# Minibinder design against enoyl-[acyl-carrier-protein] reductase

A leucine near the end of a helix marked the spot where the strands and first helix of an 89-residue minibinder converged on its target, a bacterial enoyl-[acyl-carrier-protein] reductase. All structures and binding effects described here were computed rather than measured, and they may be mistaken.

Target sequence: MKNYTTVGVSKAAVEALTRYLAVELAEKGIVVNAVSGGAVDTDALTHFPNRDELLADAANRTPAGRIVEAEDLANTVLFLLSKEAQMIRGQTIIVDGGISLLT

Starting binder: MFILIIKAEGLKDESKEEKLKKIKKIMLDENGEPKENSPGRWELPASEKDKKDKKDGKYKKRVQIITVFDIDDFEEFVKKVLEEIKKLL

Modelled complex:
């Protein structure tokens, strides 16, 4: 049984939790954000015999021209930890090369 | 994959390269694959000095990075997130 409602609610719940925690913990000197990468290329795809073809299809659909990698998310996490990002609060930053924007 | 980032101000300075190494160690297993446990957990490695250094104003408040791969039980997830946050307070 597919559970699209549960998956959609889980995503919304993390986004909402991020906002509430950001507000509540600010007075304690704590910054809260989230990073969402969607489907990262390595874990879900390693079990398919057509991995190279699936990656090529995903890259073709991604505006940035390649599928997102874990280092892309890690670099955004690193930026969010910096002083330069201290006024970014309660945000869920999507790092996926733009693929989630297509309909 | 969601990565919840809870950063306490006043953390010790580290080079960007050192921070990136720690972030990747938390996000990825030894094969470079995203860790599948949900919620994921990050605790910064801390020396015994860091654990005991409460008086400097740059106290051992830590960055908690909680990876979220899949949420099967929202109540349990929130409980675990709150437990990790208590470690910062």
């Amino acid at each position: 049984m597919k559970n699209y409602t549960t998956v959609g609610v889980s995503k919304a719940a993390v986004e909402a939790l991020t906002r509430y925690l950001a507000v509540e913990l600010a007075e304690k000197g704590i910054v809260v954000n989230a990073v969402s990468g969607g489907a990262v290329d390595t874990d879900a795809l390693t079990h398919f015999p057509n991995r190279d073809e699936l990656l090529a299809d995903a890259a073709n659909r991604t505006p940035a021209g390649r599928i997102v990698e874990a280092e892309d998310l890690a670099n955004t996490v690193l930026f969010l930890l910096s002083k330069e990002a201290q006024m970014i609060r309660g945000q869920t930053i999507i790092v996926d090369g733009g693929i989630s924007l297509l309909t | 994959m969601f990565i919840l980032i809870i950063k306490a101000e006043g953390l010790k300075d580290e080079s960007k390269e050192e921070k990136l190494k720690k972030i990747k160690k938390i996000m990825l297993d030894e094969n470079g694959e995203p860790k599948e446990n949900s919620p994921g957990r990050w605790e910064l490695p801390a020396s015994e000095k860091d654990k005991k250094d409460k008086k400097d104003g740059k106290y051992k408040k830590r960055v908690q990075i909680i990876t979220v791969f899949d949420i099967d039980d929202f109540e349990e997830f929130v409980k675990k997130v709150l437990e990790e946050i208590k470690k910062l307070l």

That leucine was target L81. The binder's first strand paired with target V31 through G37, its first helix lay on the A70 to L81 helix, and its second helix covered A13 to L25. Each variant was made from, and compared with, the best design so far, called the reference. Mutations always refer to the binder.

## 1. I3->V + E36->K

I3->V + E36->K was predicted to enhance affinity relative to the starting design. On the first strand, V3 kept the backbone hydrogen bond to target V35 and the packing on V77, but no longer reached L73. Loop residue E36 had sat near the like-charged target D43, whereas K36 had no stable partner. Relief of that repulsion may have helped, though the mutations were not tested separately. Both were carried forward.

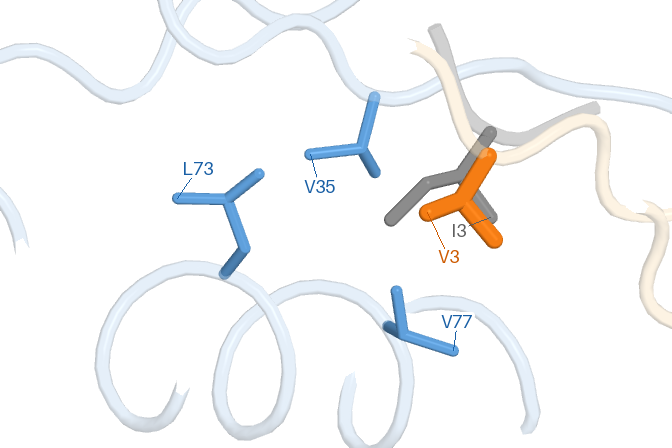
I3->V with target V35, L73 and V77; in close-ups the old side chain is gray, the new one orange and target residues blue. These views use one predicted model apiece and draw its polar contacts as dashes; the text follows the consensus of the predictions, so the two can differ.

## 2. K61->R + L89->W

K61->R + L89->W likely made the binder neither tighter nor looser than the reference. Loop residue K61 had hydrogen-bonded to the backbone of target K28, a bond arginine did not keep. At the C-terminus, tryptophan retained the leucine's contact with K28 and added target L25. The changes may have offset each other or mattered little, and neither was kept.

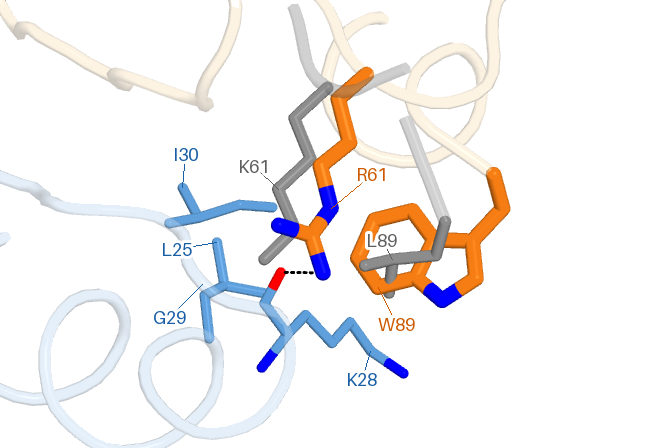
L89->W and K61->R with target L25, K28, G29 and I30.

## 3. M1->K + K16->I

The binder bearing M1->K + K16->I was predicted to engage the target far less tightly than the reference. M1 had paired with the backbone of target G37 and packed on L73, while K16 in the first helix had rested on target L78. The variant could not be placed reliably, so its contacts were unknown. A charge replacing methionine beside a leucine was one plausible cost, and the pair was dropped.

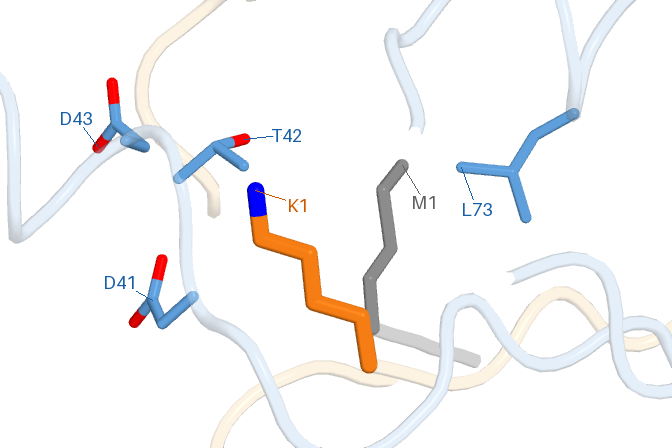
M1->K with target D41, T42, D43 and L73.

## 4. I23->D + I71->Y

I23->D + I71->Y was predicted to reduce affinity. I23, in the first helix, had nestled against target A74, V77 and L78, whereas loop residue I71 had no persistent contact in this reference. Again no dependable binding pose emerged. Burying a carboxylate against nonpolar side chains strips away its water without supplying a partner, which made aspartate the likelier culprit. The reference stood.

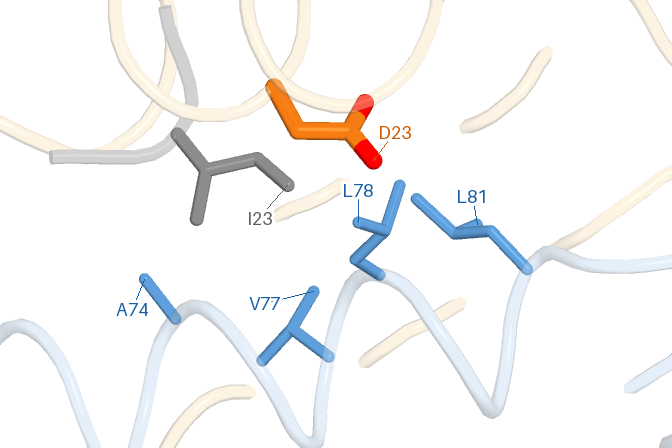
I23->D with target A74, V77, L78 and L81.

## 5. K36->H + K61->L

K36->H + K61->L likely left binding as tight as in the reference. Neither lysine nor histidine at position 36 held on to the target. L61 gave up the hydrogen bond to the target K28 backbone, while binder V68 picked up target V14 and I71 formed a backbone hydrogen bond to S10. As in variant 2, the K61 bond appeared dispensable. Neither mutation was retained.

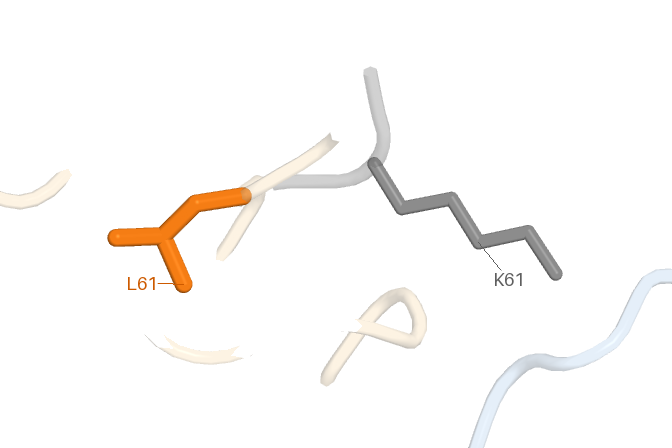
K61->L, with the old binder laid onto the new pose and no target residue near enough to draw.

## 6. K19->T + P34->Y

The binder bearing K19->T + P34->Y was modelled to engage the target more tightly than the reference. In the first helix, threonine rested on target L78 as lysine had. Loop residue P34 had only grazed target T42, but tyrosine packed on A70 and hydrogen-bonded to its backbone. A ring with a polar tip plausibly suited this start of a helix, where backbone groups are exposed. Both mutations were adopted, although binder L20 lost its contact with L78.

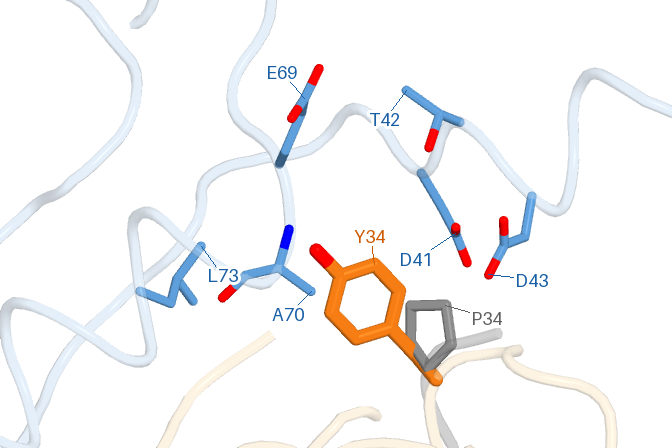
P34->Y with target D41, T42, D43, E69, A70 and L73.

## 7. L11->A + E33->K

L11->A + E33->K was predicted to enhance affinity. Shortening loop residue L11 removed its packing on target L81. In another loop, E33 had only brushed target D43, whereas K33 lay against it. No salt bridge was seen, but a positive charge beside the aspartate was plausibly more favorable, echoing variant 1. This variant became the reference.

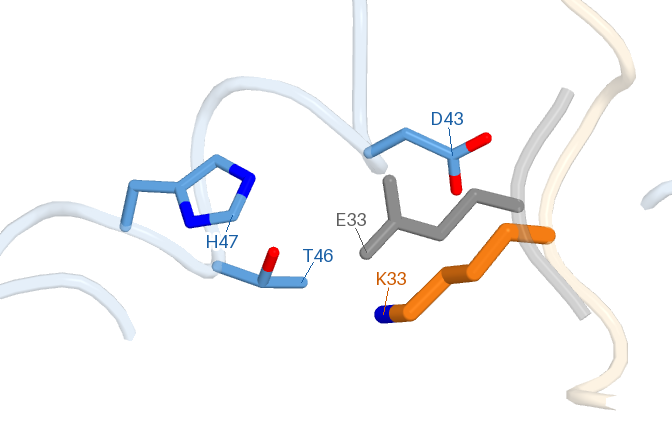
E33->K with target D43, T46 and H47.

## 8. L28->A + I71->L

L28->A + I71->L likely made the binder far looser than the reference. L28, in the loop after the first helix, had packed on target A70, which alanine scarcely reached. Binder Y34 also lost its hydrogen bond to A70. Leucine at position 71 touched target S10 just as isoleucine had, so the weakened hold on A70 seemed the better explanation. The pair was discarded.

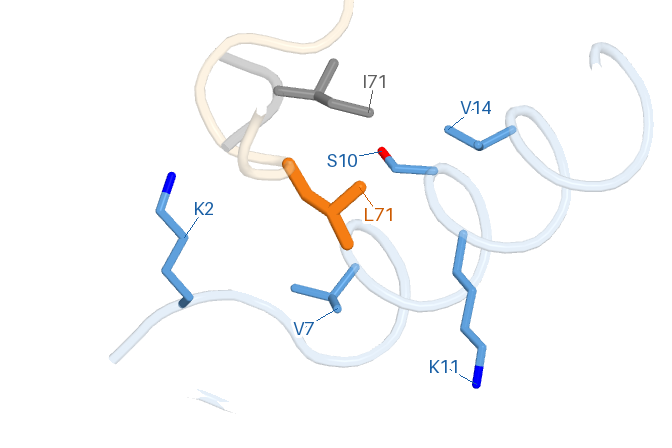
I71->L with target K2, V7, S10, K11 and V14.

## 9. D13->E + I71->L

The binder bearing D13->E + I71->L was predicted to engage the target about as tightly as the reference. Loop residue D13 had no lasting partner, while the longer glutamate hydrogen-bonded to the backbone of target K83 but also approached the like-charged E84. L71 packed on target V14 as well as S10. Its apparent tolerance here pointed further toward L28->A as the cost in variant 8. The reference was unchanged.

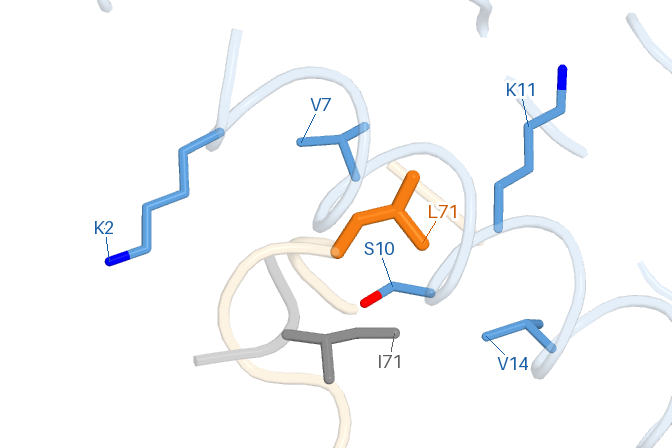
I71->L with target K2, V7, S10, K11 and V14.

## 10. F2->N + I5->V + S47->E + L89->N

F2->N + I5->V + S47->E + L89->N was predicted to enhance affinity. On the first strand, F2 had spread over target K11, V14, S36 and T92, whereas asparagine touched only S36 and hydrogen-bonded to it. V5 preserved the backbone bond to target N33 and the packing on V77, L80 and L81.

In the loops, E47 formed a salt bridge with target K83 where serine had been idle, and N89 exchanged packing on target K28 for a hydrogen bond. Binder F69 also settled on V14, while Y34 lost its hydrogen bond to A70. Matching polar groups to polar partners may have helped, but no mutation could be credited alone. All four were carried forward.

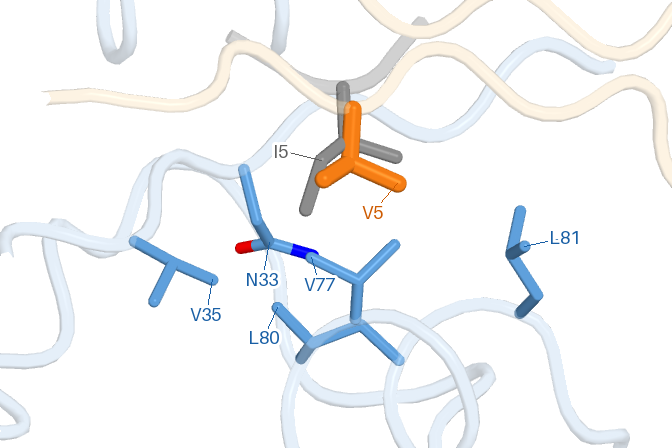
I5->V with target N33, V35, V77, L80 and L81.

## 11. V5->L + Y34->P

V5->L + Y34->P likely made the binder looser than the reference. L5 kept the strand pairing and the packing on target V77 and L80, but lost L81. Restoring proline at position 34 gave up target A70 for a glancing contact with D41. Leucine favors strands less than the beta-branched valine and isoleucine do, so either mutation could have contributed. Both were set aside.

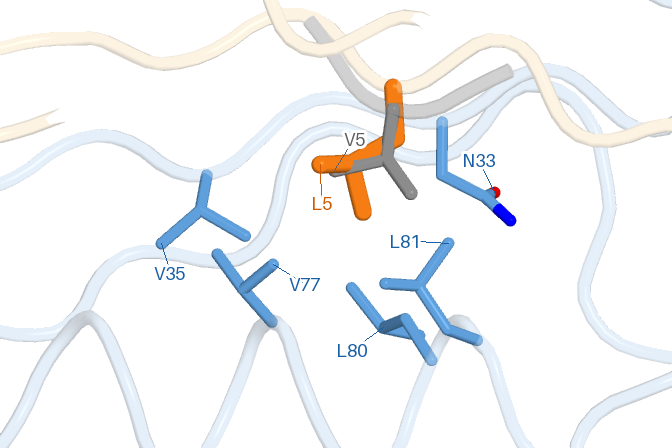
V5->L with target N33, V35, V77, L80 and L81.

## 12. M1->K + I66->S

The binder bearing M1->K + I66->S was modelled to engage the target far less tightly than the reference. K1 kept the backbone bond to target G37 and even gained a salt bridge with D41. On the third strand, serine lost the light contact I66 had made with target V77, and binder D13 and E47 both lost salt bridges to K83. This second large drop cast suspicion on M1->K, though it was never tested alone and serine might have loosened the binder's core. Neither was kept.

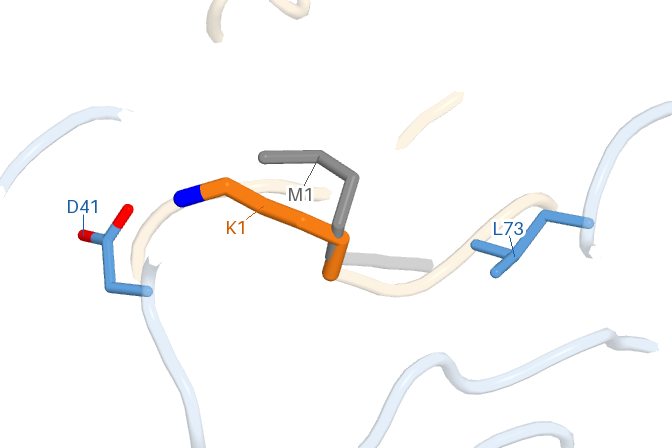
M1->K with target D41 and L73.

## 13. I71->E + L82->Y

I71->E + L82->Y was predicted to enhance affinity. Loop residue I71 had packed on target S10 and K11, while glutamate merely skimmed S10, and neighboring binder D72 lost its salt bridge to target K2. In the second helix, L82 had made no regular contact, but tyrosine reached target L21. The added hydrophobic cover may have outweighed the losses, and both mutations entered the reference.

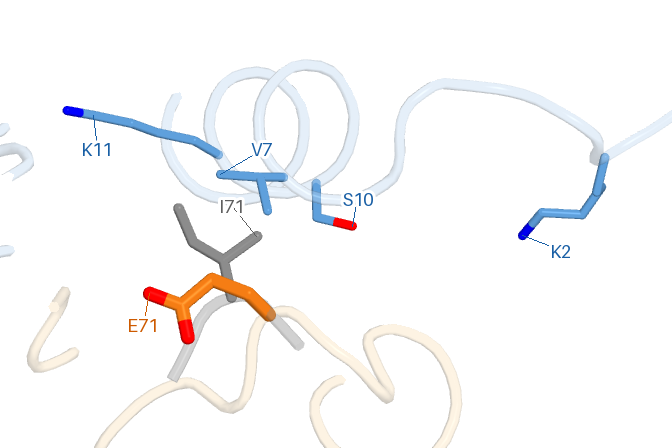
I71->E with target K2, V7, S10 and K11.

## 14. N2->K + V5->Y

N2->K + V5->Y likely made the binder far looser than the reference. K2 lost the hydrogen bond to target S36. Y5 left V77, L80 and L81 for target V14, T18 and A34, hydrogen-bonding to the V14 backbone, and the pairing with N33 disappeared. Binder V3 also lost V77. The ring was probably too large for the valine's place, disturbing the strand, and the pair was rejected.

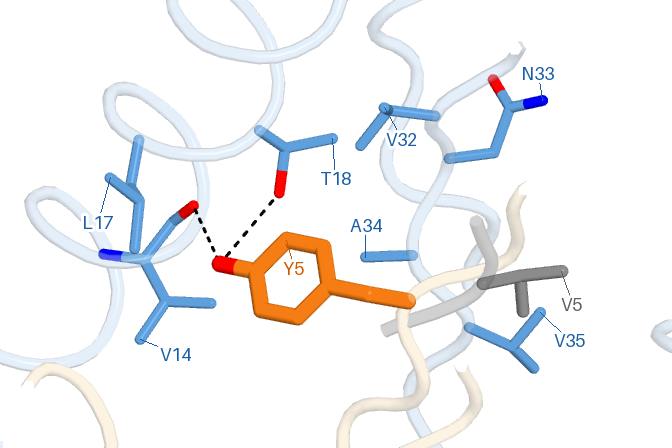
V5->Y with target V14, L17, T18, V32, N33, A34 and V35.

## 15. V3->W + I6->Y + D13->Q + F74->Y

The binder bearing V3->W + I6->Y + D13->Q + F74->Y was predicted to engage the target less tightly than the reference. W3 stayed paired with target V35 but shifted its packing from V77 to L73. Y6 added target I30 to the existing V32 contact, and Q13, like the aspartate, made only faint contacts around K83. In the second helix, Y74 moved from target A13 and V14 to S10. Larger side chains seemed to displace useful packing, though the loss could not be assigned to any one. None was retained.

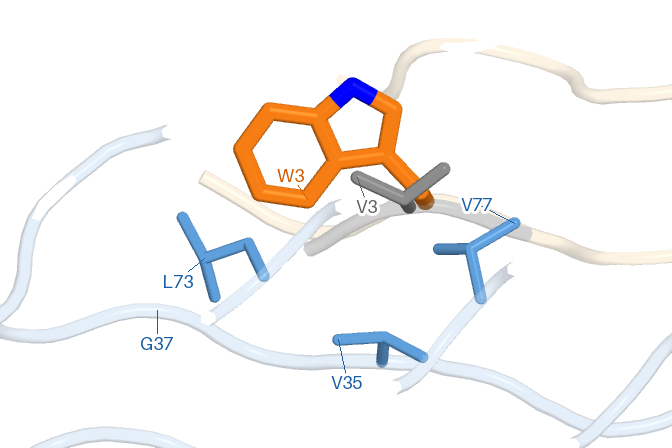
V3->W with target V35, G37, L73 and V77.

## 16. F69->K + E75->I

F69->K + E75->I was predicted to reduce affinity sharply. Loop residue F69 had covered target V14, whereas lysine found no stable partner. Position 75, in the second helix, had no steady contact before or after. Binder N2 also shifted its packing from target S36 to V14. Losing the aromatic ring from a nonpolar patch was the more evident explanation, and the pair was dropped.

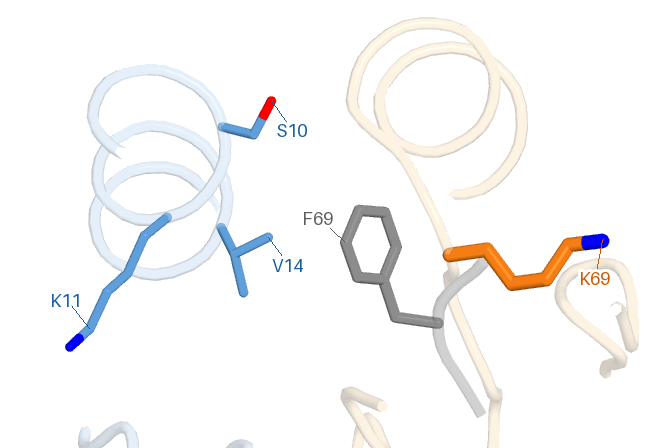
F69->K with target S10, K11 and V14.

## Final design

Variant 13 was the best overall, combining the mutations of variants 1, 6, 7, 10 and 13. It was predicted to bind far more tightly than the starting design, with a confidently modelled interface.

Final binder: MNVLVIKAEGAKDESKEETLKKIKKIMLDENGKYKKNSPGRWELPAEEKDKKDKKDGKYKKRVQIITVFDEDDFEEFVKKVYEEIKKLN

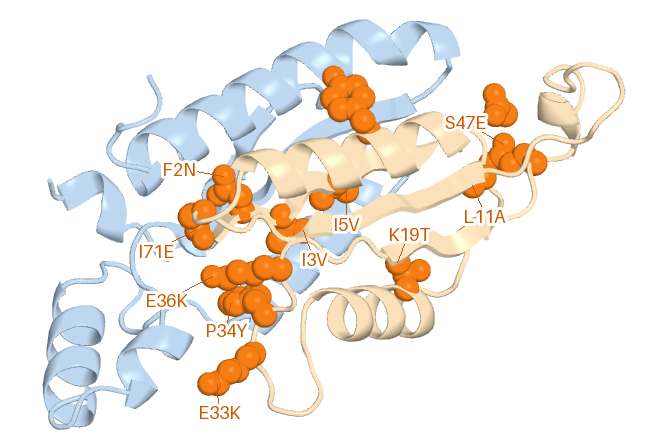
The final complex, with the target pale blue, the binder pale orange and side chains that differ from the start as orange spheres.

## What the target wanted from a binder

The predictions favored an intact first strand, with binder positions 1, 3, 5 and 7 and the following residue 9 paired along the target backbone from G37 to G29. Compact, beta-branched side chains at 3 and 5 suited target V77, L80 and L81, and asparagine at 2 suited S36.

On either side, they favored nonpolar cover: binder I23 on target A74, V77, L78 and L81, L28 and Y34 on A70, F69 and F74 around V14, and Y82 on L21. At the rim, the preferred designs had lysine rather than glutamate near target D43, and glutamate at 47 facing K83. Binder position 61 appeared permissive.

Because mutations always came in groups, the things to avoid remained inferences: bulky rings at 3 or 5, lysine at 1 or 2, a charge at 23 or 69, and a truncated side chain at 28.